# Improving a nanobody on the helix-and-strand face of a very short patch repair endonuclease

The surface this nanobody covers has two characters. One part is a long helix studded with charged and aromatic side chains. The other is a strand whose backbone is open to pairing, next to a patch that is greasy in the middle and polar at the rim. The target is the very short patch repair endonuclease from a Euryarchaeota archaeon. All the structures and binding outcomes below were computed, and nothing was measured at the bench.

Target sequence: MKLYESPAFRYPDEYLCLVSVMVYRTPPASTPAVRKVMQGNKSKDTAPEIRVRAALREAGFPGYRLHWRIDDEEGRYVCRPDVSYPGRRLAIFVHGCFWHRCPKCDLPLPKSNQDYWKEKFNKNYVRDTTKKAELQRLGWRVLVIWECELPDTRSDELARSLGL

Starting nanobody: QVQLQESGGGLVQAGGSLRLSCAASGNIANALFVGWYRQAPGKERELVAGIDKNGILFYADSVKGRFTISRDNAKNTVYLQMNSLKPEDTAVYYCAVDRRPPGSKFESYFYWGQGTQVTVSS

Folding the sequences together gives this model.
């Protein structure tokens, strides 16, 4: 729940983007929900991530790792998926719909500061897509769970969809 | 299954233009991403340009303003118009589609073409 708030929405992000001062010094938010997400100090342990972890435990698969570092064959950093099962080479990204630009929700950009948001989302998209492609080259399965999908997803359905 | 076939690569002088095409054999209407990657010798494969499910365009910083991605839904084809080419653009260009495998609700899986060589001479 980063979540993004509909009621449930808190935000896409937590994101707490690590390297960008822009995450911590965001433009004035056009809605309270957007501002709340951007002010969070958490880049991890968001409400959707917590829901996914709880669902995995409920389905009998508590052995996941959180933010486990994955390197390529030369030891170079690739990413830290939100949830993973490294022994299965299964990486799970839990995406907030606003920050990661969910294709189903297609949330509008904030009306203020649109150039900032367009550039920010372009860089996030390029980075996210590059990391997923690299993980797959390394033999990992990559799963993406959007926060908007969680209310309609049962724990057993989630486990089955992940191949657990 | 999606099968992808690139075409349009070749040798071109710096400052010139090329247009790459990627014909897909499977339905890509529900793809989360369609786009182009490139890989130069000794370098990692990098995203060049992409289109998401909603038609939003994404570009690497190194190609913004010079490259344009587009798609033709009737032909199930993705294009990359490459203008103002530089020797640094020399690479094998790969078409890619990120799409769910059959029977999976959450899996993201990249399908790749075999690549087309682009060589930009100075």
């Amino acid at each position: 729940m980063k979540l993004y708030e509909s009621p449930a929405f808190r935000y896409p992000d937590e994101y707490l983007c690590l390297v960008s001062v822009m995450v911590y010094r965001t433009p004035p938010a056009s809605t309270p929900a957007v501002r709340k997400v951007m002010q969070g100090n958490k880049s991890k342990d968001t409400a959707p991530e917590i829901r996914v972890r709880a669902a995995l435990r409920e389905a009998g698969f508590p052995g996941y790792r959180l933010h486990w570092r994955i390197d390529d064959e030369e030891g170079r950093y690739v990413c830290r998926p939100d949830v993973s099962y490294p022994g299965r080479r299964l990486a799970i990204f839990v995406h907030g719909c606003f920050w990661h630009r969910c294709p189903k929700c297609d949330l509008p950009l904030p009306k203020s500061n649109q150039d900032y948001w367009k550039e920010k989302f372009n860089k996030n998209y390029v980075r996210d897509t590059t990391k997923k492609a690299e993980l797959q080259r390394l033999g990992w399965r990559v799963l993406v769970i959007w926060e908007c999908e969680l209310p309609d997803t049962r724990s057993d359905e989630l486990a089955r969809s992940l191949g657990l | 299954q999606v099968q992808l076939q690139e075409s349009g690569g070749g040798l071109v002088q710096a400052g010139g233009s090329l247009r790459l095409s990627c014909a897909a054999s499977g339905n890509i209407a529900n793809a989360l991403f369609v786009g182009w990657y490139r890989q130069a010798p000794g370098k990692e494969r990098e995203l060049v340009a992409g289109i998401d499910k909603n038609g939003i365009l994404f570009y690497a910083d190194s190609v913004k303003g010079r490259f344009t991605i587009s798609r033709d839904n009737a032909k199930n084809t993705v294009y990359l118009q490459m203008n103002s080419l530089k020797p640094e653009d020399t690479a094998v260009y790969y078409c890619a589609v990120d799409r769910r495998p059959p029977g999976s609700k959450f899996e993201s899986y990249f399908y790749w073409g075999q690549g087309t060589q682009v060589t930009v001479s100075s």

Numbering runs straight along each chain, so the nanobody positions are not in an antibody scheme.

In the starting model, CDR3 does much of the work. The binder's F106 sits among the target's L143, I145, L158 and S161, while F106 and S108 pair backbone to backbone with V144 and V142. CDR1, CDR2 and the framework lie over the helix around the target's N122, Y125 and T129, and CDR2 also reaches the loop at P103.

## F to Y at position 106

The first round changed the CDR3 residue in the greasy patch. The old phenylalanine touched the target's L143, I145, E149, T153, L158 and S161. Relative to the parent sequence, this swap was predicted to strengthen the association with the target, so it was kept. Y106 held the backbone pairing with V144 and still lay against I145, L158 and S161, now reaching L162 too. A likely reason is that tyrosine keeps the aromatic ring while its hydroxyl tolerates the polar rim.

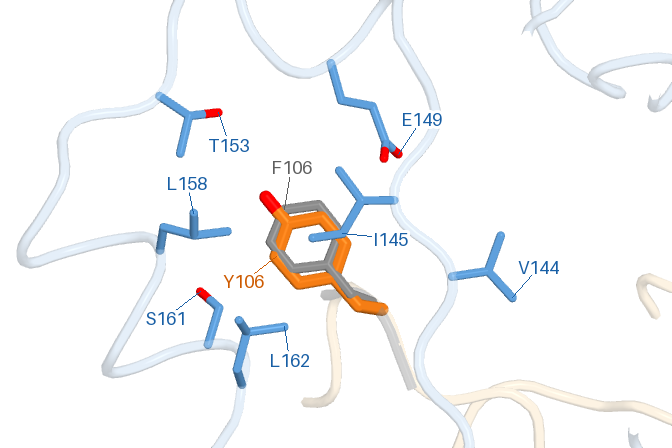
Binder position 106 with F in gray and Y in orange, beside the target's V144, I145, E149, T153, L158, S161 and L162 in blue. Only one of the repeated predictions is pictured each time, with dashes for its possible hydrogen bonds; the text follows the consensus of the predictions, so the two can differ.

## D to R at position 52

In CDR2, the binder's D52 rested against the target's Y125. When you put R at position 52 into the binder, predicted affinity for the target holds, at about the same level, and the parent sequence stayed as it was. R52 still touched Y125, which may be why so little changed. The model also dropped a few framework and CDR2 contacts to the helix, with no clear cost.

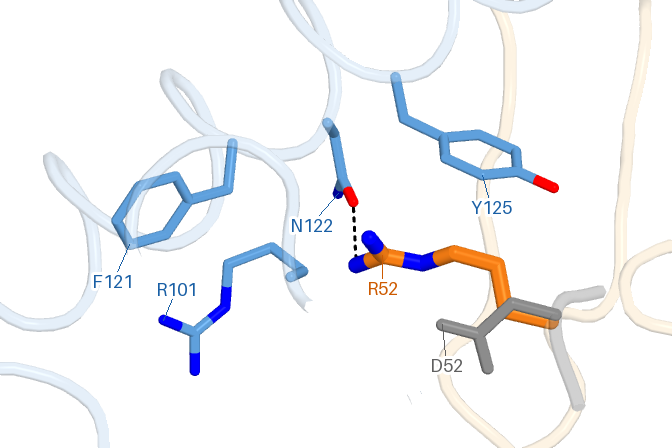
D to R at binder position 52, near the target's R101, F121, N122 and Y125.

## Y to S at position 106

This round returned to the tyrosine in the greasy patch, with its contacts to V144, I145, E149, L158, S161 and L162 on the target. The model suggests that serine here leaves affinity for the target far lower than before, and the swap was dropped. The prediction no longer settled on a reliable binding arrangement, so there are no new contacts to read. Serine is probably too small to fill the space the ring had occupied.

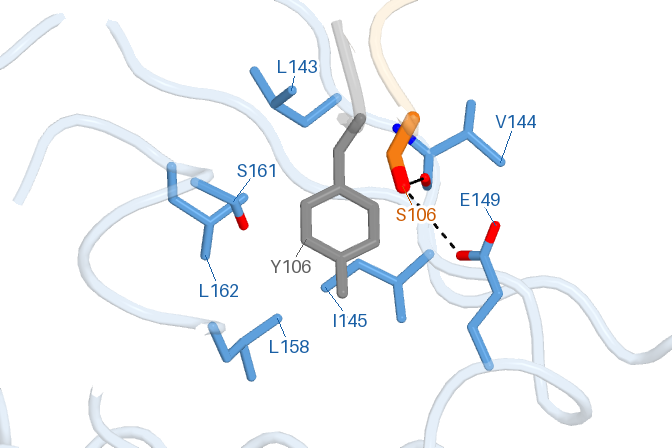
Y to S at binder position 106, with the target's L143, V144, I145, E149, L158, S161 and L162.

## N to Y at position 54

The binder's N54, in CDR2, lay against the target's P103. For the binder carrying Y at position 54, the association with the target was predicted to be disfavored relative to the parent sequence, which carried on without it. Y54 still touched P103, but Y37 lost its contacts with T129 and A133, and Y59 lost its hydrogen bond to N122. The larger side chain may have unsettled its neighbors.

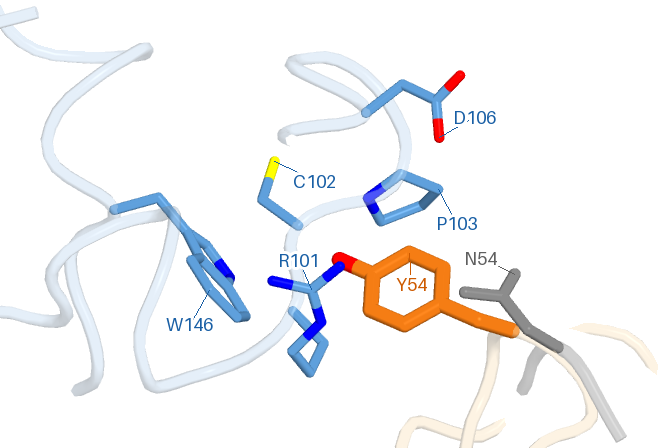
N to Y at binder position 54, near the target's R101, C102, P103, D106 and W146.

## K to L at position 53, Y to Q at 109, F to Y at 110

Three swaps came together. The binder's K53 touched the target's P103, Y109 touched Q136, and F110 covered T129, K132, A133 and Q136, with its backbone hydrogen-bonded to Q136. Relative to the parent sequence, the trio was not predicted to alter the association with the target noticeably, so it was not adopted. L53 lost its contact and Q109 kept only a faint one. Y110 held the backbone bond but no longer touched T129 or A133. Any gains and losses among the three can't be separated.

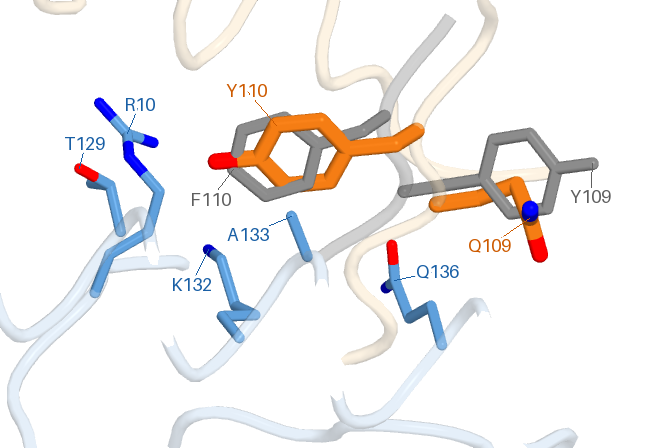
F to Y at binder position 110 and Y to Q at 109, with the target's R10, T129, K132, A133 and Q136.

## Y to N at position 106

Here the same CDR3 tyrosine, still set among I145, L158, S161 and L162, gave way to a smaller polar residue. When you put N at position 106 into the binder, predicted affinity for the target falls a long way, and the parent sequence kept its tyrosine. N106 kept the backbone pairing with V144 and gained side-chain hydrogen bonds to E149, S161 and the backbone of V144. Those bonds apparently did not make up for the lost aromatic surface, which fits the serine result too.

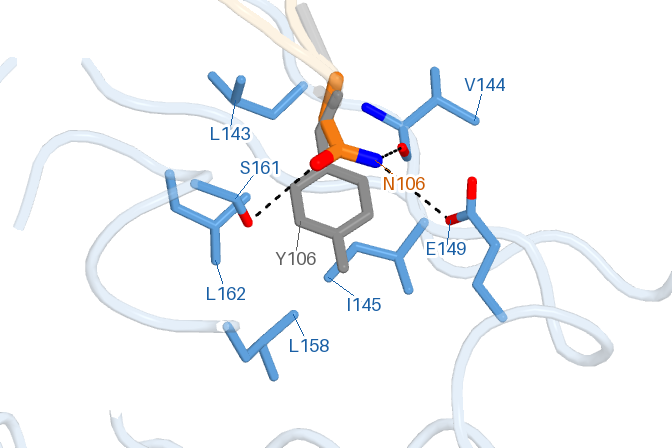
Y to N at binder position 106, with the target's L143, V144, I145, E149, L158, S161 and L162.

## K to S at position 53, S to N at 104, K to P at 105

In the parent sequence, K53 touched the target's P103, S104 had no lasting contact, and K105 formed a salt bridge with E157. The model suggests that the three swaps together leave affinity for the target higher than before, and all three were carried forward. N104 now met S161, while S53 and P105 made only marginal contacts. The salt bridge was evidently dispensable in this combination, but the contacts don't show which swap helped.

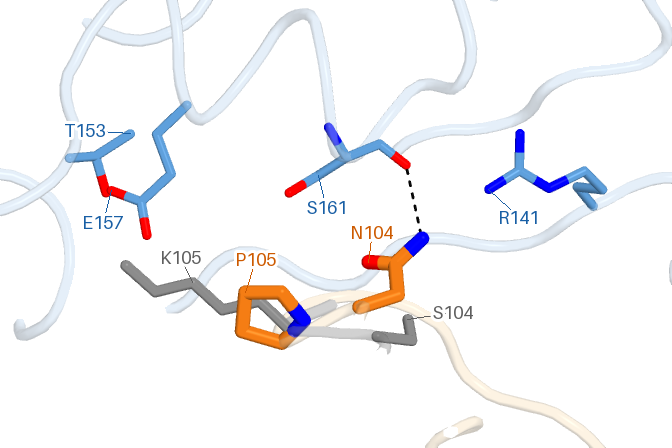
K to P at binder position 105 and S to N at 104, near the target's R141, T153, E157 and S161.

## D to Y at position 98

The binder's D98, early in CDR3, came only loosely near the target's K132. For the binder carrying Y at position 98, the association with the target was predicted to be disfavored relative to the parent sequence, so aspartate stayed. Y98 made slight contact with K132 and V144, and R100 gained a hydrogen bond to the backbone of V144. Meanwhile N54 came away from P103 and S108 from the side of V142. A bulky ring may crowd this spot.

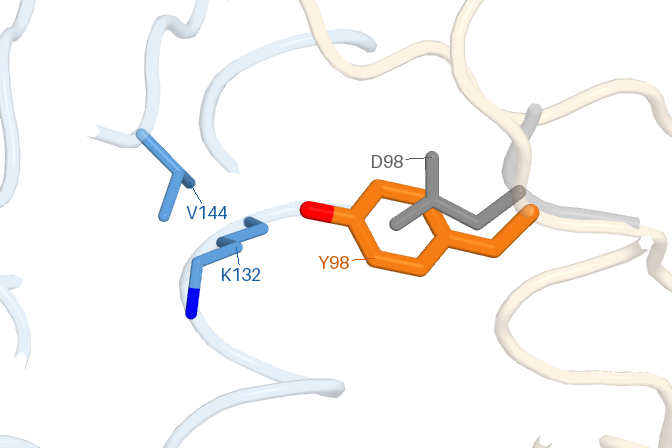
D to Y at binder position 98, with the target's K132 and V144.

## N to Y at position 54, N to D at 104, Y to R at 109

These binder residues touched the target's P103, S161 and Q136 respectively. Relative to the parent sequence, the three swaps together were predicted to weaken the association with the target, and none was kept. Y54 moved onto R101, C102 and D106 and bonded to the backbone of C102. D104 nearly lost S161, and R109 ended up close to R141, a like charge that probably did not help. The blame can't be divided, though Y54 had also done poorly alone in an earlier parent.

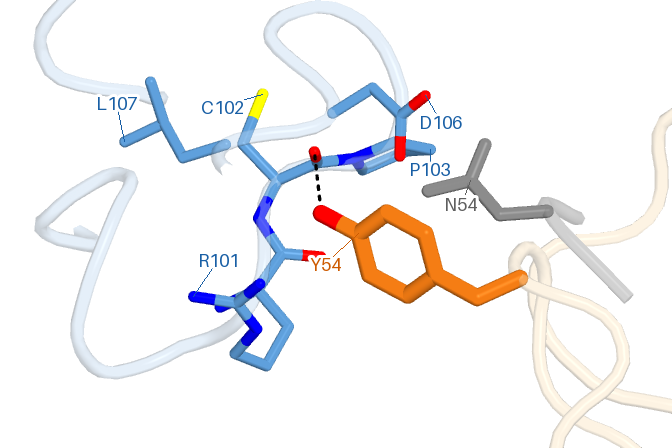
N to Y at binder position 54, near the target's R101, C102, P103, D106 and L107.

## E to S at position 107

The binder's E107 made a salt bridge with the target's R141 and lay against L143. When you put S at position 107 into the binder, predicted affinity for the target falls sharply, and glutamate was retained. The model gave no dependable placement for the new binder. Serine has no charge to offer R141, which is the likeliest reason.

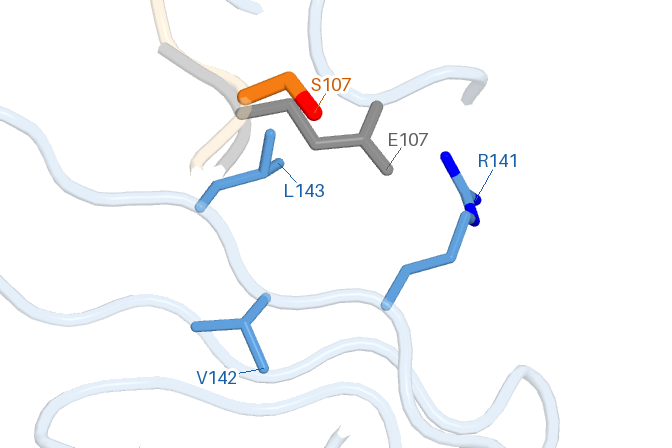
E to S at binder position 107, with the target's R141, V142 and L143.

## F to N at position 33

In CDR1, the binder's F33 lay against the target's Y125 and T129. The model suggests that N at position 33 leaves affinity for the target higher than before, and the swap joined the parent sequence. N33 gave up T129 but stayed on Y125 and added a hydrogen bond to it. The binder's L47 also closed onto Y125. A small polar side chain seems to suit this tyrosine better than a second ring.

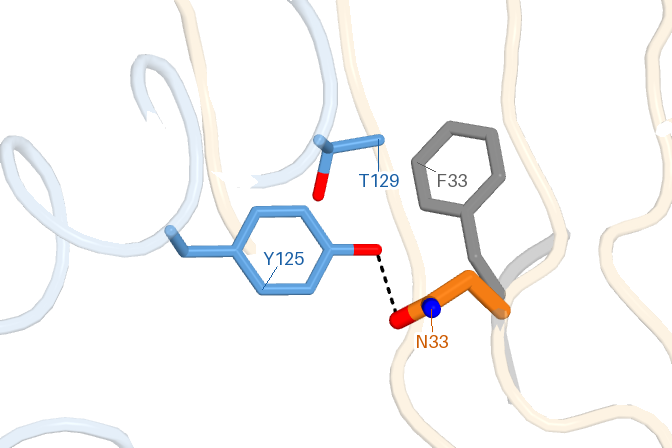
F to N at binder position 33, with the target's Y125 and T129.

## S to T at position 108

The binder's S108 paired backbone to backbone with the target's V142. For the binder carrying T at position 108, the association with the target was predicted to be about on par with the parent sequence, so serine stayed for the time being. T108 kept the pairing and touched the side chain of V142 as well. The extra methyl group was apparently tolerated without a clear gain.

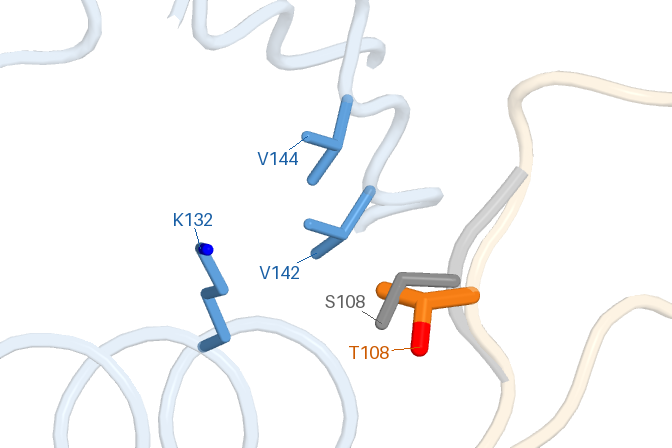
S to T at binder position 108, near the target's K132, V142 and V144.

## I to W at position 51, Y to L at 59, F to L at 110

The binder's I51 was only just near the target's Y125. Y59 bonded through its backbone to N122, and F110 covered T129, K132, A133 and Q136. Relative to the parent sequence, this trio was predicted to weaken the association with the target severely, and it was discarded. The whole binder shifted, N54 lost P103, L59 lost N122, and L110 kept only A133 and the backbone bond to Q136. No single swap can be blamed.

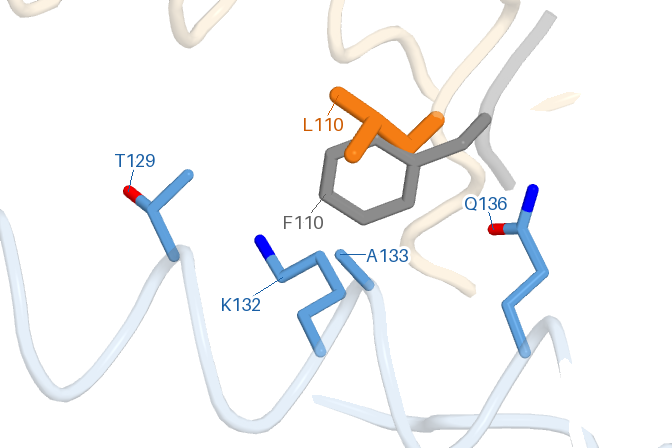
F to L at binder position 110, with the target's T129, K132, A133 and Q136.

## D to L at position 98, R to M at 99, S to T at 108

D98 and R99 had no lasting contact with the target, while S108 held its backbone pairing with V142. When you put these three swaps into the binder, predicted affinity for the target rises, and all three were adopted. T108 added a side-chain hydrogen bond to the backbone of V142 and touched V144. L98 and M99 still touched nothing. As T108 alone had made little difference, the gain may depend on its new neighbors, but the contacts don't explain how.

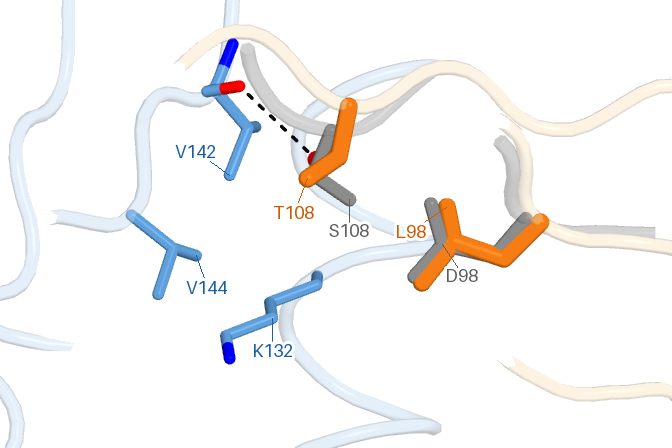
S to T at binder position 108 and D to L at 98, near the target's K132, V142 and V144.

## N to M at position 33, N to T at 54, F to T at 110

The binder's N33 was hydrogen-bonded to the target's Y125, N54 to the backbone of P103, and F110 spread over T129, K132, A133 and Q136. The model suggests that the three swaps together leave affinity for the target lower than before, and the parent sequence was left unchanged. M33 and T54 kept touching Y125 and P103 but lost their hydrogen bonds, and T110 kept only its backbone bond to Q136. Losing polar bonds and aromatic surface together is a plausible cause, though the shares are unknown.

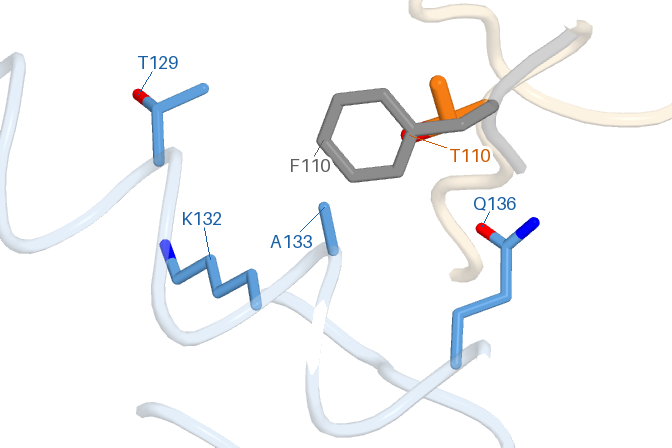
F to T at binder position 110, with the target's T129, K132, A133 and Q136.

## The best design

The best design is the parent sequence left after the D98L, R99M and S108T round. It also carries F106Y, K53S, S104N, K105P and F33N, and its predicted affinity is far above that of the starting nanobody.

Final nanobody: QVQLQESGGGLVQAGGSLRLSCAASGNIANALNVGWYRQAPGKERELVAGIDSNGILFYADSVKGRFTISRDNAKNTVYLQMNSLKPEDTAVYYCAVLMRPPGNPYETYFYWGQGTQVTVSS

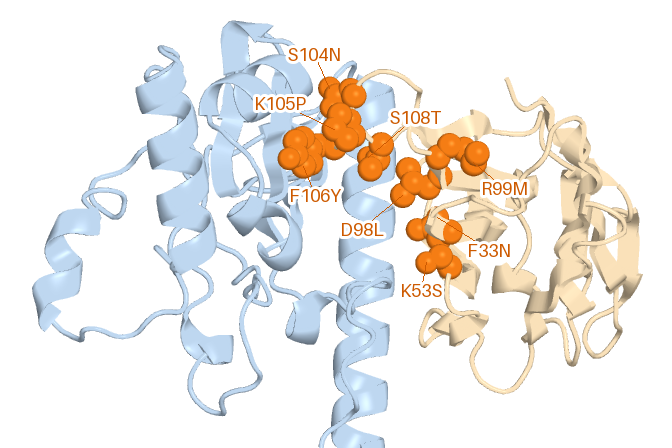
The whole final complex, with the target in pale blue, the binder in pale orange, and the side chains that differ from the start as orange spheres.

## What this target wants from a binder

The predictions favor an aromatic side chain at binder position 106, set among the target's L143, I145, L158 and L162. Tyrosine did better than phenylalanine, and serine and asparagine both failed badly. Hydrogen bonds alone did not rescue the position.

Next to it, they favor a negative charge at 107 to meet the target's R141. Position 108 should keep its backbone pairing with V142. Serine and threonine both manage that, and threonine was part of a winning set.

Over the helix, asparagine at 33 suits Y125. At 54, asparagine beside P103 looks safest: tyrosine did worse alone, and tyrosine and threonine each appeared in losing sets. Phenylalanine at 110 covers T129, K132 and A133. Tyrosine there was tolerated within a neutral set, while leucine and threonine appeared only in losing ones, so the case for an aromatic is suggestive, not proven.

Positions 53, 104 and 105 accepted serine, asparagine and proline as a set, so the lysines at 53 and 105 don't seem essential. At 98, avoid tyrosine; leucine did well, but only in company. Be wary, too, of placing a positive charge at 109, close to R141.